# Designing a minibinder for an aphid SWIM-type domain-containing protein

The surface this binder covers is mostly helical: a patch of leucine, isoleucine and valine side chains, bordered by polar and acidic residues and a nearby loop. It belongs to a SWIM-type domain-containing protein from Aphididae, and the binder is a helical miniprotein of 79 residues.

Target sequence: MTSRLLPAIVQEVLDNLRKDYEQRSCIEELLLSLNSVFGSTLTEHALELIDDGSVFLILSHQRSIFQIVGSRGDIYTIMETANFCTCNFFKHQVLKDKALCCKHFLAAKVALILGSFKTKNETPEGITSIMISAYGNQES

Starting binder: DRRRSRRVVRQLPKIFERFLEALREARGEGDKRLLKRLFRIFLAAIEKVARSYGDRSVRRALEDLIEIMREFRRAVERQ

In silico complex, binder last:
């Protein structure tokens, strides 16, 4: 149970940054805040993914997930309701509490704050398949 | 487990040092006010999460962190 402490803190901070941005709509303040919490390198990488149009919100019924498309076509799945990403950095660093989050997770969350993502509709079977594949690959 | 709690304690001081550095480099009162507000948001998030945990070992590690946070808060106020 203690292994989820850091993700809970990160999520609370991101929720407050979203509220602030909704009220103030100042990108410079958001960037300063993100740099101060996550560091400028991770923040810049997340913003590059957003600017490149690589962040997709996949919708099906009452479910949603993010997919981030990497520069070589790799697809990274982000679970919206859980602090999770399918990338190796998440598996080896974030899950072991050695890092706050990966760039894919941060990109998904910042894209939500900015409203800067692409939306795709998916069948219930399709989104279930994506989630099973992401979850099963974590085990290997 | 206690290893994961100790790793959290190590990660958070790095964030506090980034806050202090950003405050030292801030060019105006607006940026300083924003960073101090962000710092208070971050501390409140840690306290909220700490209060939700009932395990004594996790709670002790978080109380040590809260004391570090108070020391860091005093440093922030001196900026």
């Amino acid at each position: 149970m203690t292994s989820r402490l850091l993700p809970a803190i990160v999520q609370e901070v991101l929720d407050n940054l979203r509220k602030d941005y909704e009220q103030r709509s100042c990108i410079e303040e958001l960037l300063l805040s993100l740099n101060s919490v996550f560091g400028s390198t991770l923040t810049e990488h997340a913003l590059e993914l957003i600017d490149d149009g690589s962040v997709f919100l996949i919708l099906s019924h009452q479910r949603s997930i993010f997919q981030i498309v990497g520069s070589r076509g790799d697809i990274y799945t982000i679970m919206e309701t859980a602090n999770f990403c399918t990338c190796n950095f998440f598996k080896h660093q974030v899950l072991k509490d050695k890092a706050l989050c990966c760039k894919h997770f941060l990109a998904a969350k910042v894209a939500l704050i900015l409203g800067s993502f692409k939306t795709k509709n998916e069948t219930p079977e399709g989104i279930t398949s994506i989630m099973i594949s992401a979850y099963g690959n974590q085990e290997s | 487990d206690r290893r994961r709690s100790r790793r959290v304690v190590r990660q958070l001081p790095k964030i506090f040092e980034r806050f202090l550095e950003a405050l030292r480099e801030a060019r105006g009162e607006g940026d300083k006010r924003l960073l101090k507000r962000l710092f208070r948001i971050f501390l409140a998030a840690i306290e909220k999460v700490a209060r939700s945990y009932g395990d004594r070992s996790v709670r002790r590690a978080l109380e040590d962190l809260i004391e570090i946070m108070r020391e860091f808060r005093r440093a922030v106020e001196r900026q």

Every structure and outcome here is a prediction, with no experimental measurement behind it. Each mutant is made from, and compared with, the best design so far, called the parent. Residues are the binder's unless marked as the target's.

1. Does Ala22→Tyr make the association less stable? Yes, it is predicted to be less stable. Ala22, in helix 2, only grazes target Ser36, and the mutant cannot be placed reliably on the target. There may be too little room for an aromatic ring.

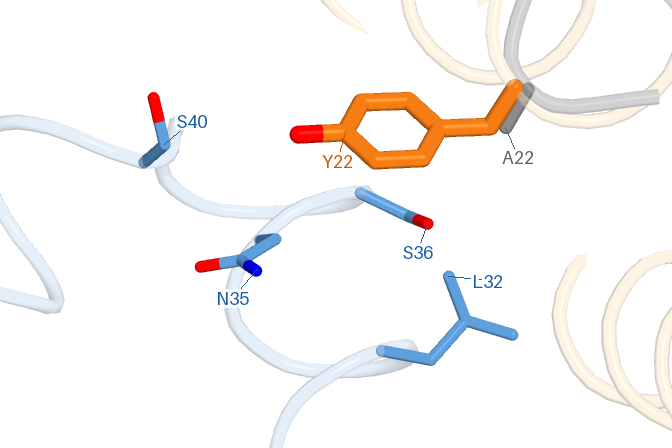
Ala22→Tyr near target Leu32, Asn35, Ser36 and Ser40, with the old side chain gray, the new one orange and target residues blue. Dashes in these pictures mark polar contacts in a single prediction; the text counts only contacts that most of the models share.

2. Does Asp1→Ser/Arg4→Glu improve on the parent? Yes, predicted binding improves, and both replacements are kept. Asp1's backbone hydrogen bond to target Thr2 disappears, as do Arg4's salt bridge with target Asp97 and hydrogen bond to the backbone of target Leu95. The binder shifts, bringing Leu12 against target Leu5, and Ile15 against target Leu5 and Leu6. This nonpolar packing may outweigh the lost polar bonds, though neither replacement can be credited alone.

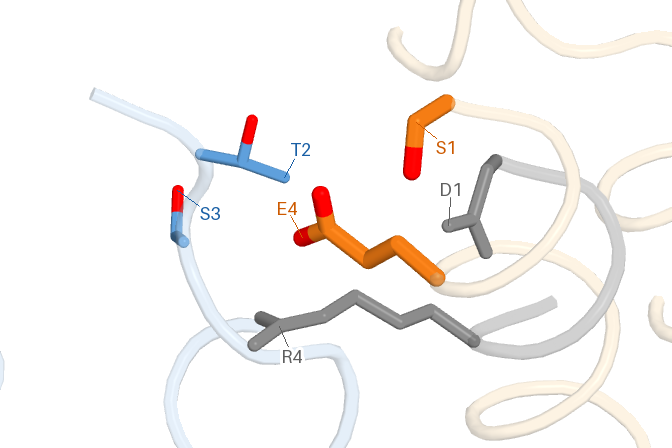
Asp1→Ser/Arg4→Glu with target Thr2 and Ser3.

3. Would Asp31→Leu hurt the binder's grip? Yes, the modelled grip is far weaker. Asp31 sits in a loop and just brushes target Leu32, while the mutant finds no dependable binding position. Aspartate often stabilizes turns and helix starts, so its value may be structural.

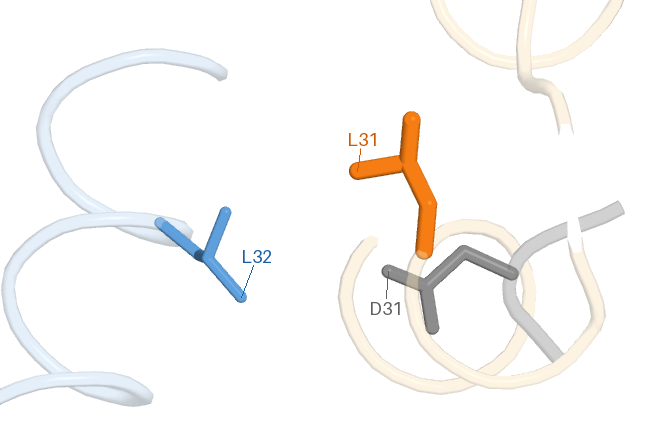
Asp31→Leu overlaid on the parent's pose, beside target Leu32.

4. Up, down or flat: where does Ala75→Glu take binding? Sharply up in the prediction, making this the new parent. Neither side chain at this helix 4 position keeps contact with the target, and Ile15 loses its packing against target Leu5, so the contacts do not explain the gain. Glutamate might help balance the charge of this arginine-rich binder.

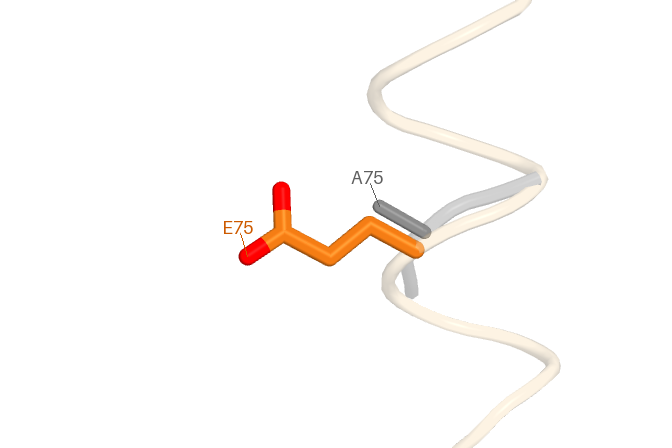
Ala75→Glu, with no target residue close enough to draw.

5. Does Gln11→Lys destabilize the complex? No, computed stability rises, and Lys11 is carried forward. Gln11, in helix 1, rests against target Asp97, whereas lysine has no lasting partner. Instead, Pro13 and Ile15 meet target Asp97, and Ile15 also reaches target Lys98. The benefit probably comes from this new fit against the target's loop.

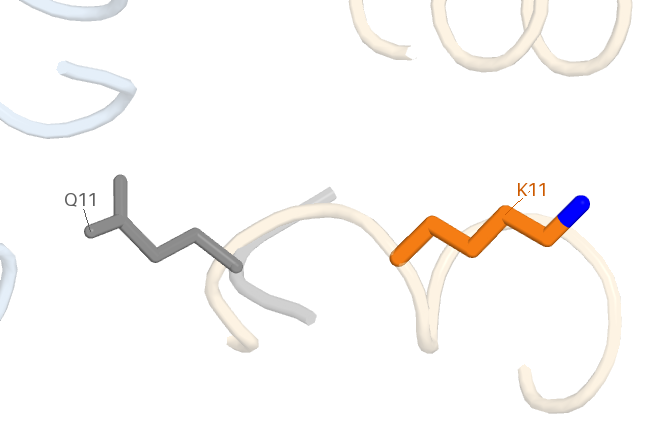
Gln11→Lys, with the old binder overlaid on the new pose.

6. Compared with the parent, does Arg18→Gln/Ile41→Arg bind better? No, predicted binding declines steeply. Arg18, in helix 2, hydrogen-bonds to the backbone of target Val37 and leans on target Leu100. Ile41, in helix 3, lies against target Val13, Asn16 and Leu17. The mutant has no reliable placement. Shortening the first side chain or burying a charge at the second could each be responsible.

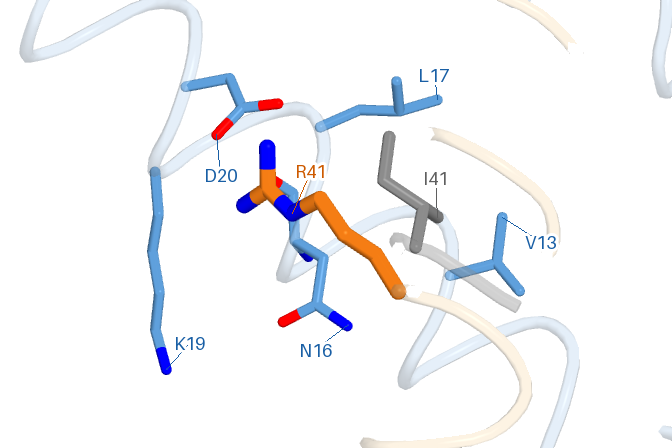
Ile41→Arg overlaid on the parent's pose, near target Val13, Asn16, Leu17 and Asp20.

7. Would Leu23→Phe loosen the binder's hold? Yes, it is expected to weaken binding greatly. Leu23, in helix 2, makes no consistent target contact, yet the mutant's position becomes uncertain. The ring may disrupt packing within the binder itself.

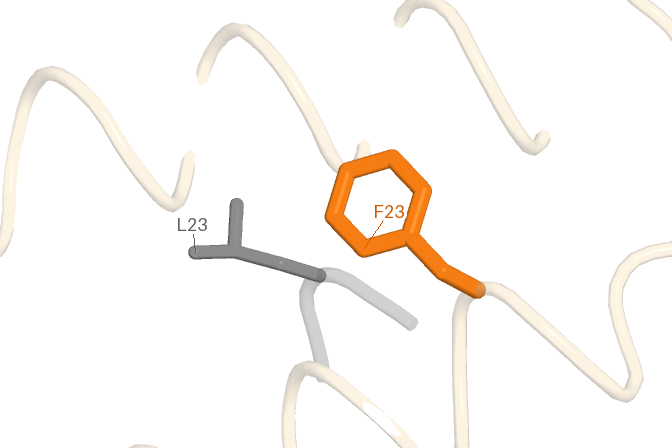
Leu23→Phe overlaid on the parent's pose.

8. Is binding up, down or flat with Phe19→Ile/Asp31→Leu? Far down, by prediction. Phe19, in helix 2, presses against target Leu6 and Ile9, and isoleucine loses that contact. Leu31 does meet target Leu32, but the binder shifts, and Pro13 and Ile15 leave target Asp97. This mutant alone cannot separate the replacements' effects.

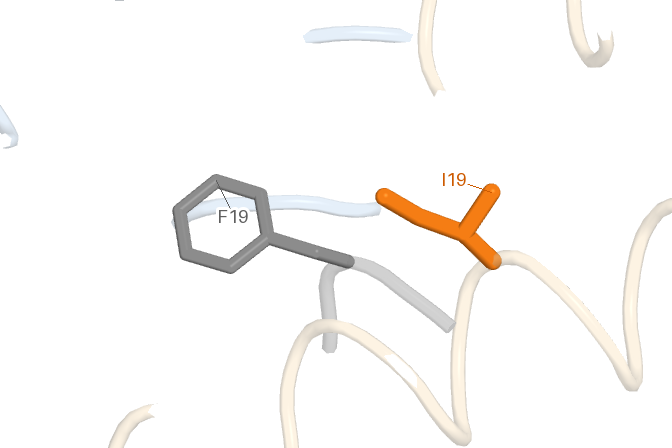
Phe19→Ile, with no target residue close enough to draw.

9. Does Phe19→Ile alone make the association less stable? Yes, much less stable in the model. Ile19 merely skims target Ser36, giving up target Leu6 and Ile9. The binder shifts again, taking Ile15 off target Leu6 and Asp97. Being hydrophobic is apparently not enough here, and the ring's reach and shape seem to matter.

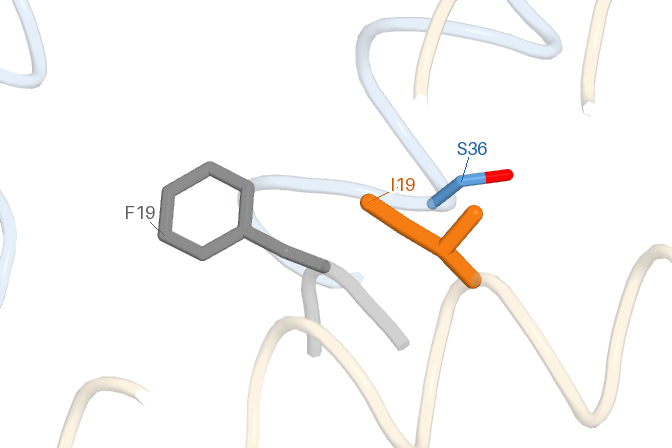
Phe19→Ile beside target Ser36.

10. Does Arg74→Glu bind better than the parent? No, predicted binding is on a par, and the parent stays. Neither residue at this helix 4 site engages the target. Elsewhere, Leu34 gains contact with target Ser33, while Tyr53 loses its hydrogen bond to the backbone of target Met1. Extra negative charge on this helix is evidently no general recipe.

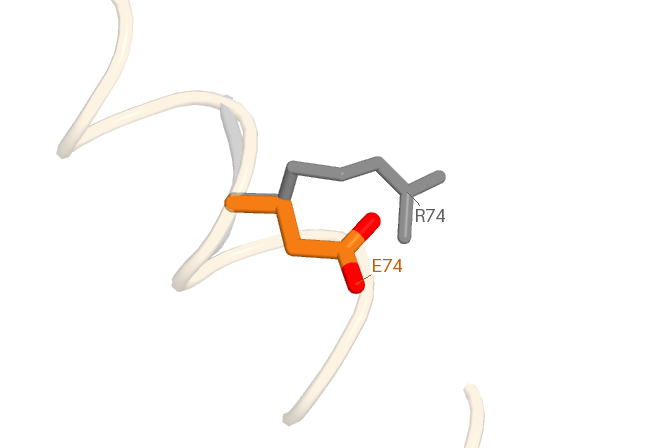
Arg74→Glu, with no target residue nearby.

11. Would Ala22→Thr weaken the grip? Yes, the computed grip is much weaker. Threonine sits more fully against target Ser36 than alanine does, but Pro13 leaves target Asp97, and Ile15 leaves target Lys98 and Ala99. Together with the tyrosine result, this suggests that position 22 needs to stay small.

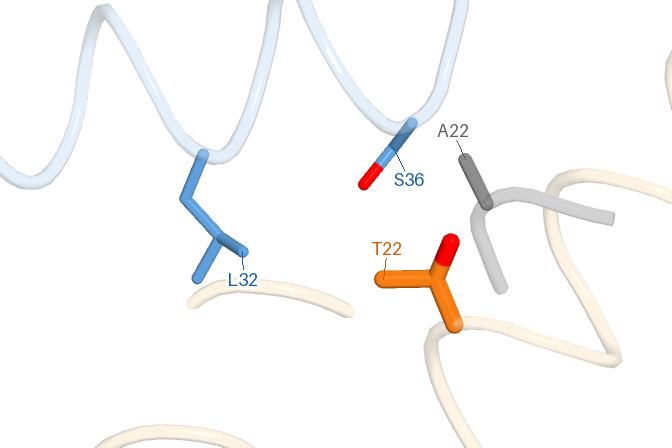
Ala22→Thr with target Leu32 and Ser36.

12. Up, down or flat: what does Val76→Ala do? Predicted binding is flat, and the replacement is not kept. Neither side chain holds a target contact from this spot in helix 4, which seems to tolerate trimming.

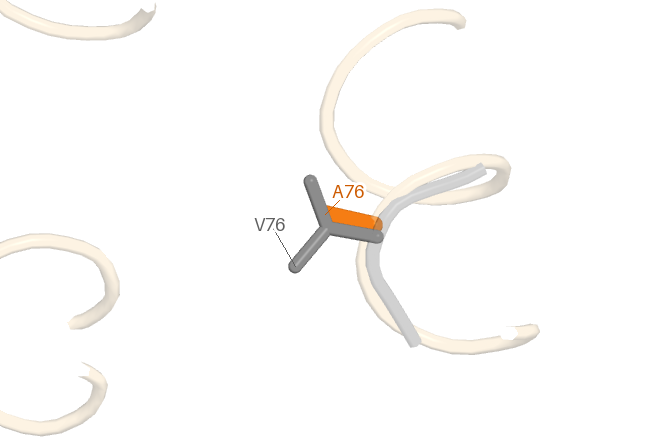
Val76→Ala, with no target residue nearby.

13. Does Asp31→Leu destabilize the complex in the current parent? Yes, modelled stability falls a long way. Like aspartate, leucine only grazes target Leu32. The binder shifts, with Pro13 and Ile15 losing target Asp97, and Ile15 also losing target Leu6. A loss in different parents supports a structural role for Asp31.

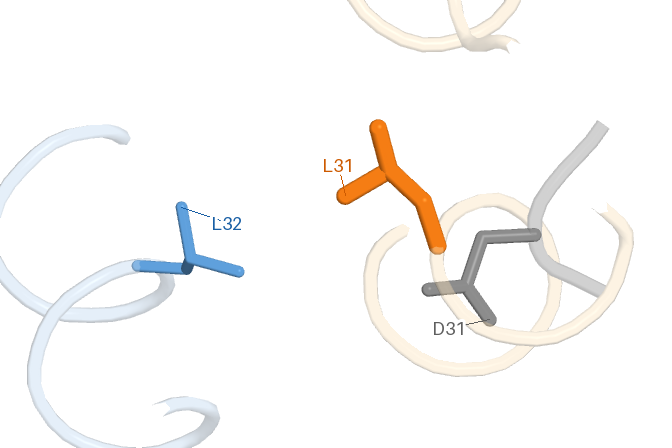
Asp31→Leu beside target Leu32.

14. Is Ser5→Leu/Leu34→Ala an improvement on the parent? No, predicted binding declines heavily. In helix 1, Leu5 reaches the target's own Leu5, where serine had no steady partner. In helix 3, Leu34's contact with target Leu32 gives way to Ala34's with target Glu29. The binder moves, and Pro13 and Ile15 again part from target Asp97, a loss the new contacts apparently cannot repay.

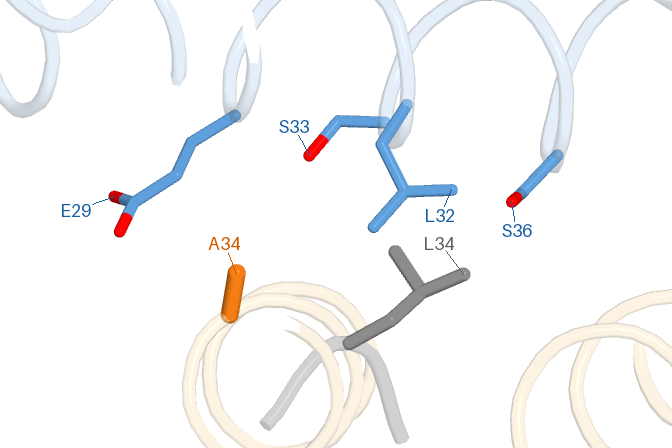
Leu34→Ala with target Glu29, Leu32, Ser33 and Ser36.

15. Would Glu25→Asp hurt the binder's hold? Yes, severely, according to the prediction. Glu25 has no stable target contact, and the mutant cannot be positioned with confidence, so contacts offer no explanation. Aspartate keeps the charge but is a poorer helix former, which may unsettle helix 2.

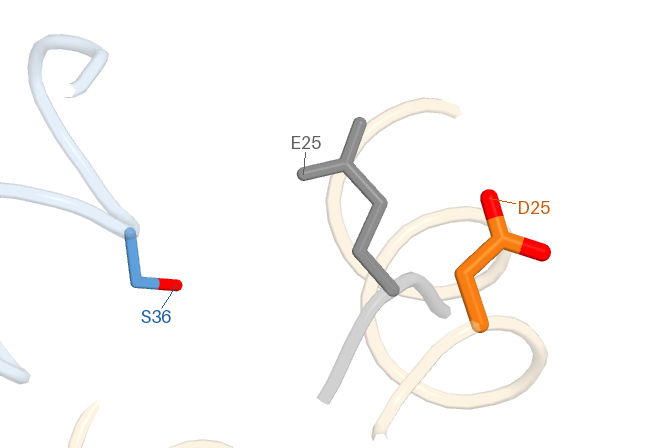
Glu25→Asp overlaid on the parent's pose, near target Ser36.

16. Does Ala22→Thr/Leu43→Ile send binding up or down, or leave it flat? Predicted binding goes far down. Thr22 again presses on target Ser36, while position 43, in helix 3, stays off the target. Ile15 loses target Lys98 and Ala99, Phe16 loses target Leu5, and Lys48 ends up near the like-charged target Lys19. Thr22 is already costly alone, and Ile43 does not rescue it.

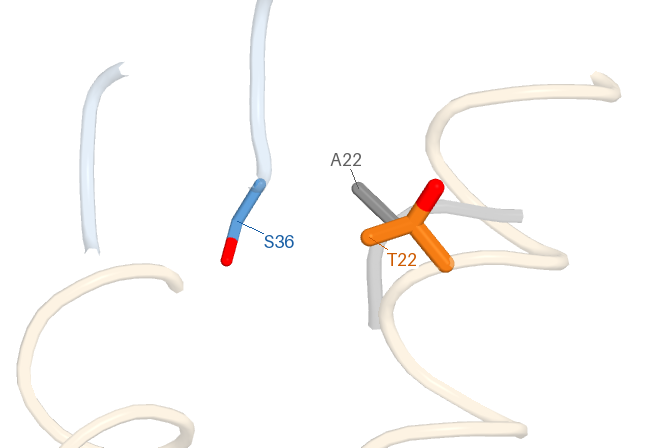
Ala22→Thr beside target Ser36.

17. Does Ser5→Leu alone make the association less stable? Yes, it is predicted to be far less stable. Ser5 has no lasting target contact, and the mutant lacks a trustworthy placement, leaving the cause unclear. This replacement could account for the loss in mutant 14, so the effect of Leu34→Ala alone remains unknown.

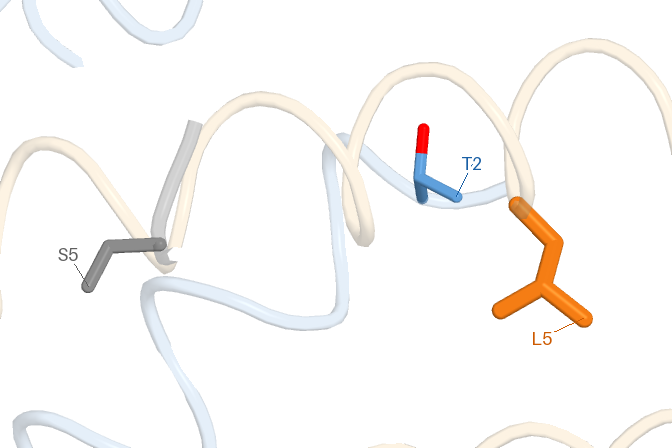
Ser5→Leu overlaid on the parent's pose, near target Thr2.

The best design is mutant 5, carrying Asp1→Ser/Arg4→Glu/Gln11→Lys/Ala75→Glu. It is predicted to bind far better than the starting binder, with a confidently modelled interface.

Final binder: SRRESRRVVRKLPKIFERFLEALREARGEGDKRLLKRLFRIFLAAIEKVARSYGDRSVRRALEDLIEIMREFRREVERQ

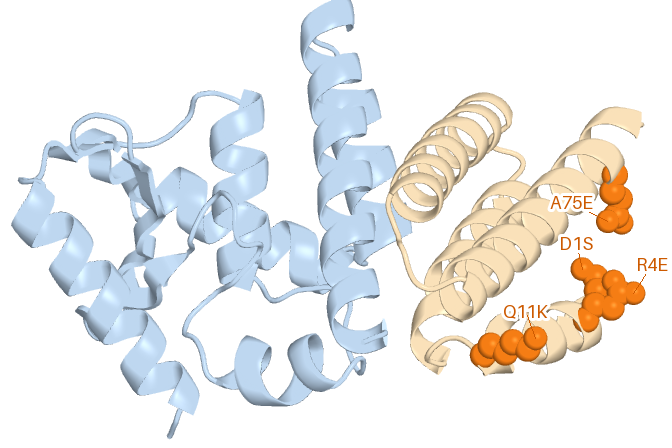
The final complex, with the target pale blue, the binder pale orange and side chains that differ from the start as orange spheres.

## What this target wants

The predictions favor a hydrophobic center over the target's first helix. Phe16 and Phe19 cover target Leu6 and Ile9, with the aromatic ring preferred to isoleucine at position 19. Ile41, Phe42, Ala45, Ile46 and Val49 line up along target Ile9 and Val13, while Tyr53, Val58 and Leu62 gather around target Leu5. Pro13 and Ile15 lie against the target's loop from Asp97 to Leu100, and losing contacts there repeatedly accompanies weaker predicted binding.

At the rim, the models pair basic side chains with acidic ones: Arg33 and Arg37 with target Glu29, Arg37 and Arg40 with target Asp20, and Lys48 with target Glu12. Arg18 donates a hydrogen bond to the backbone of target Val37. None of these rim residues is tested alone.

The predictions also favor a small alanine at 22 and keeping Ser5, Leu23, Glu25 and Asp31. They argue against adding bulk or grease just to gain a local contact. The retained replacements hardly touch the target, so a side chain is best judged by how the whole binder sits afterward.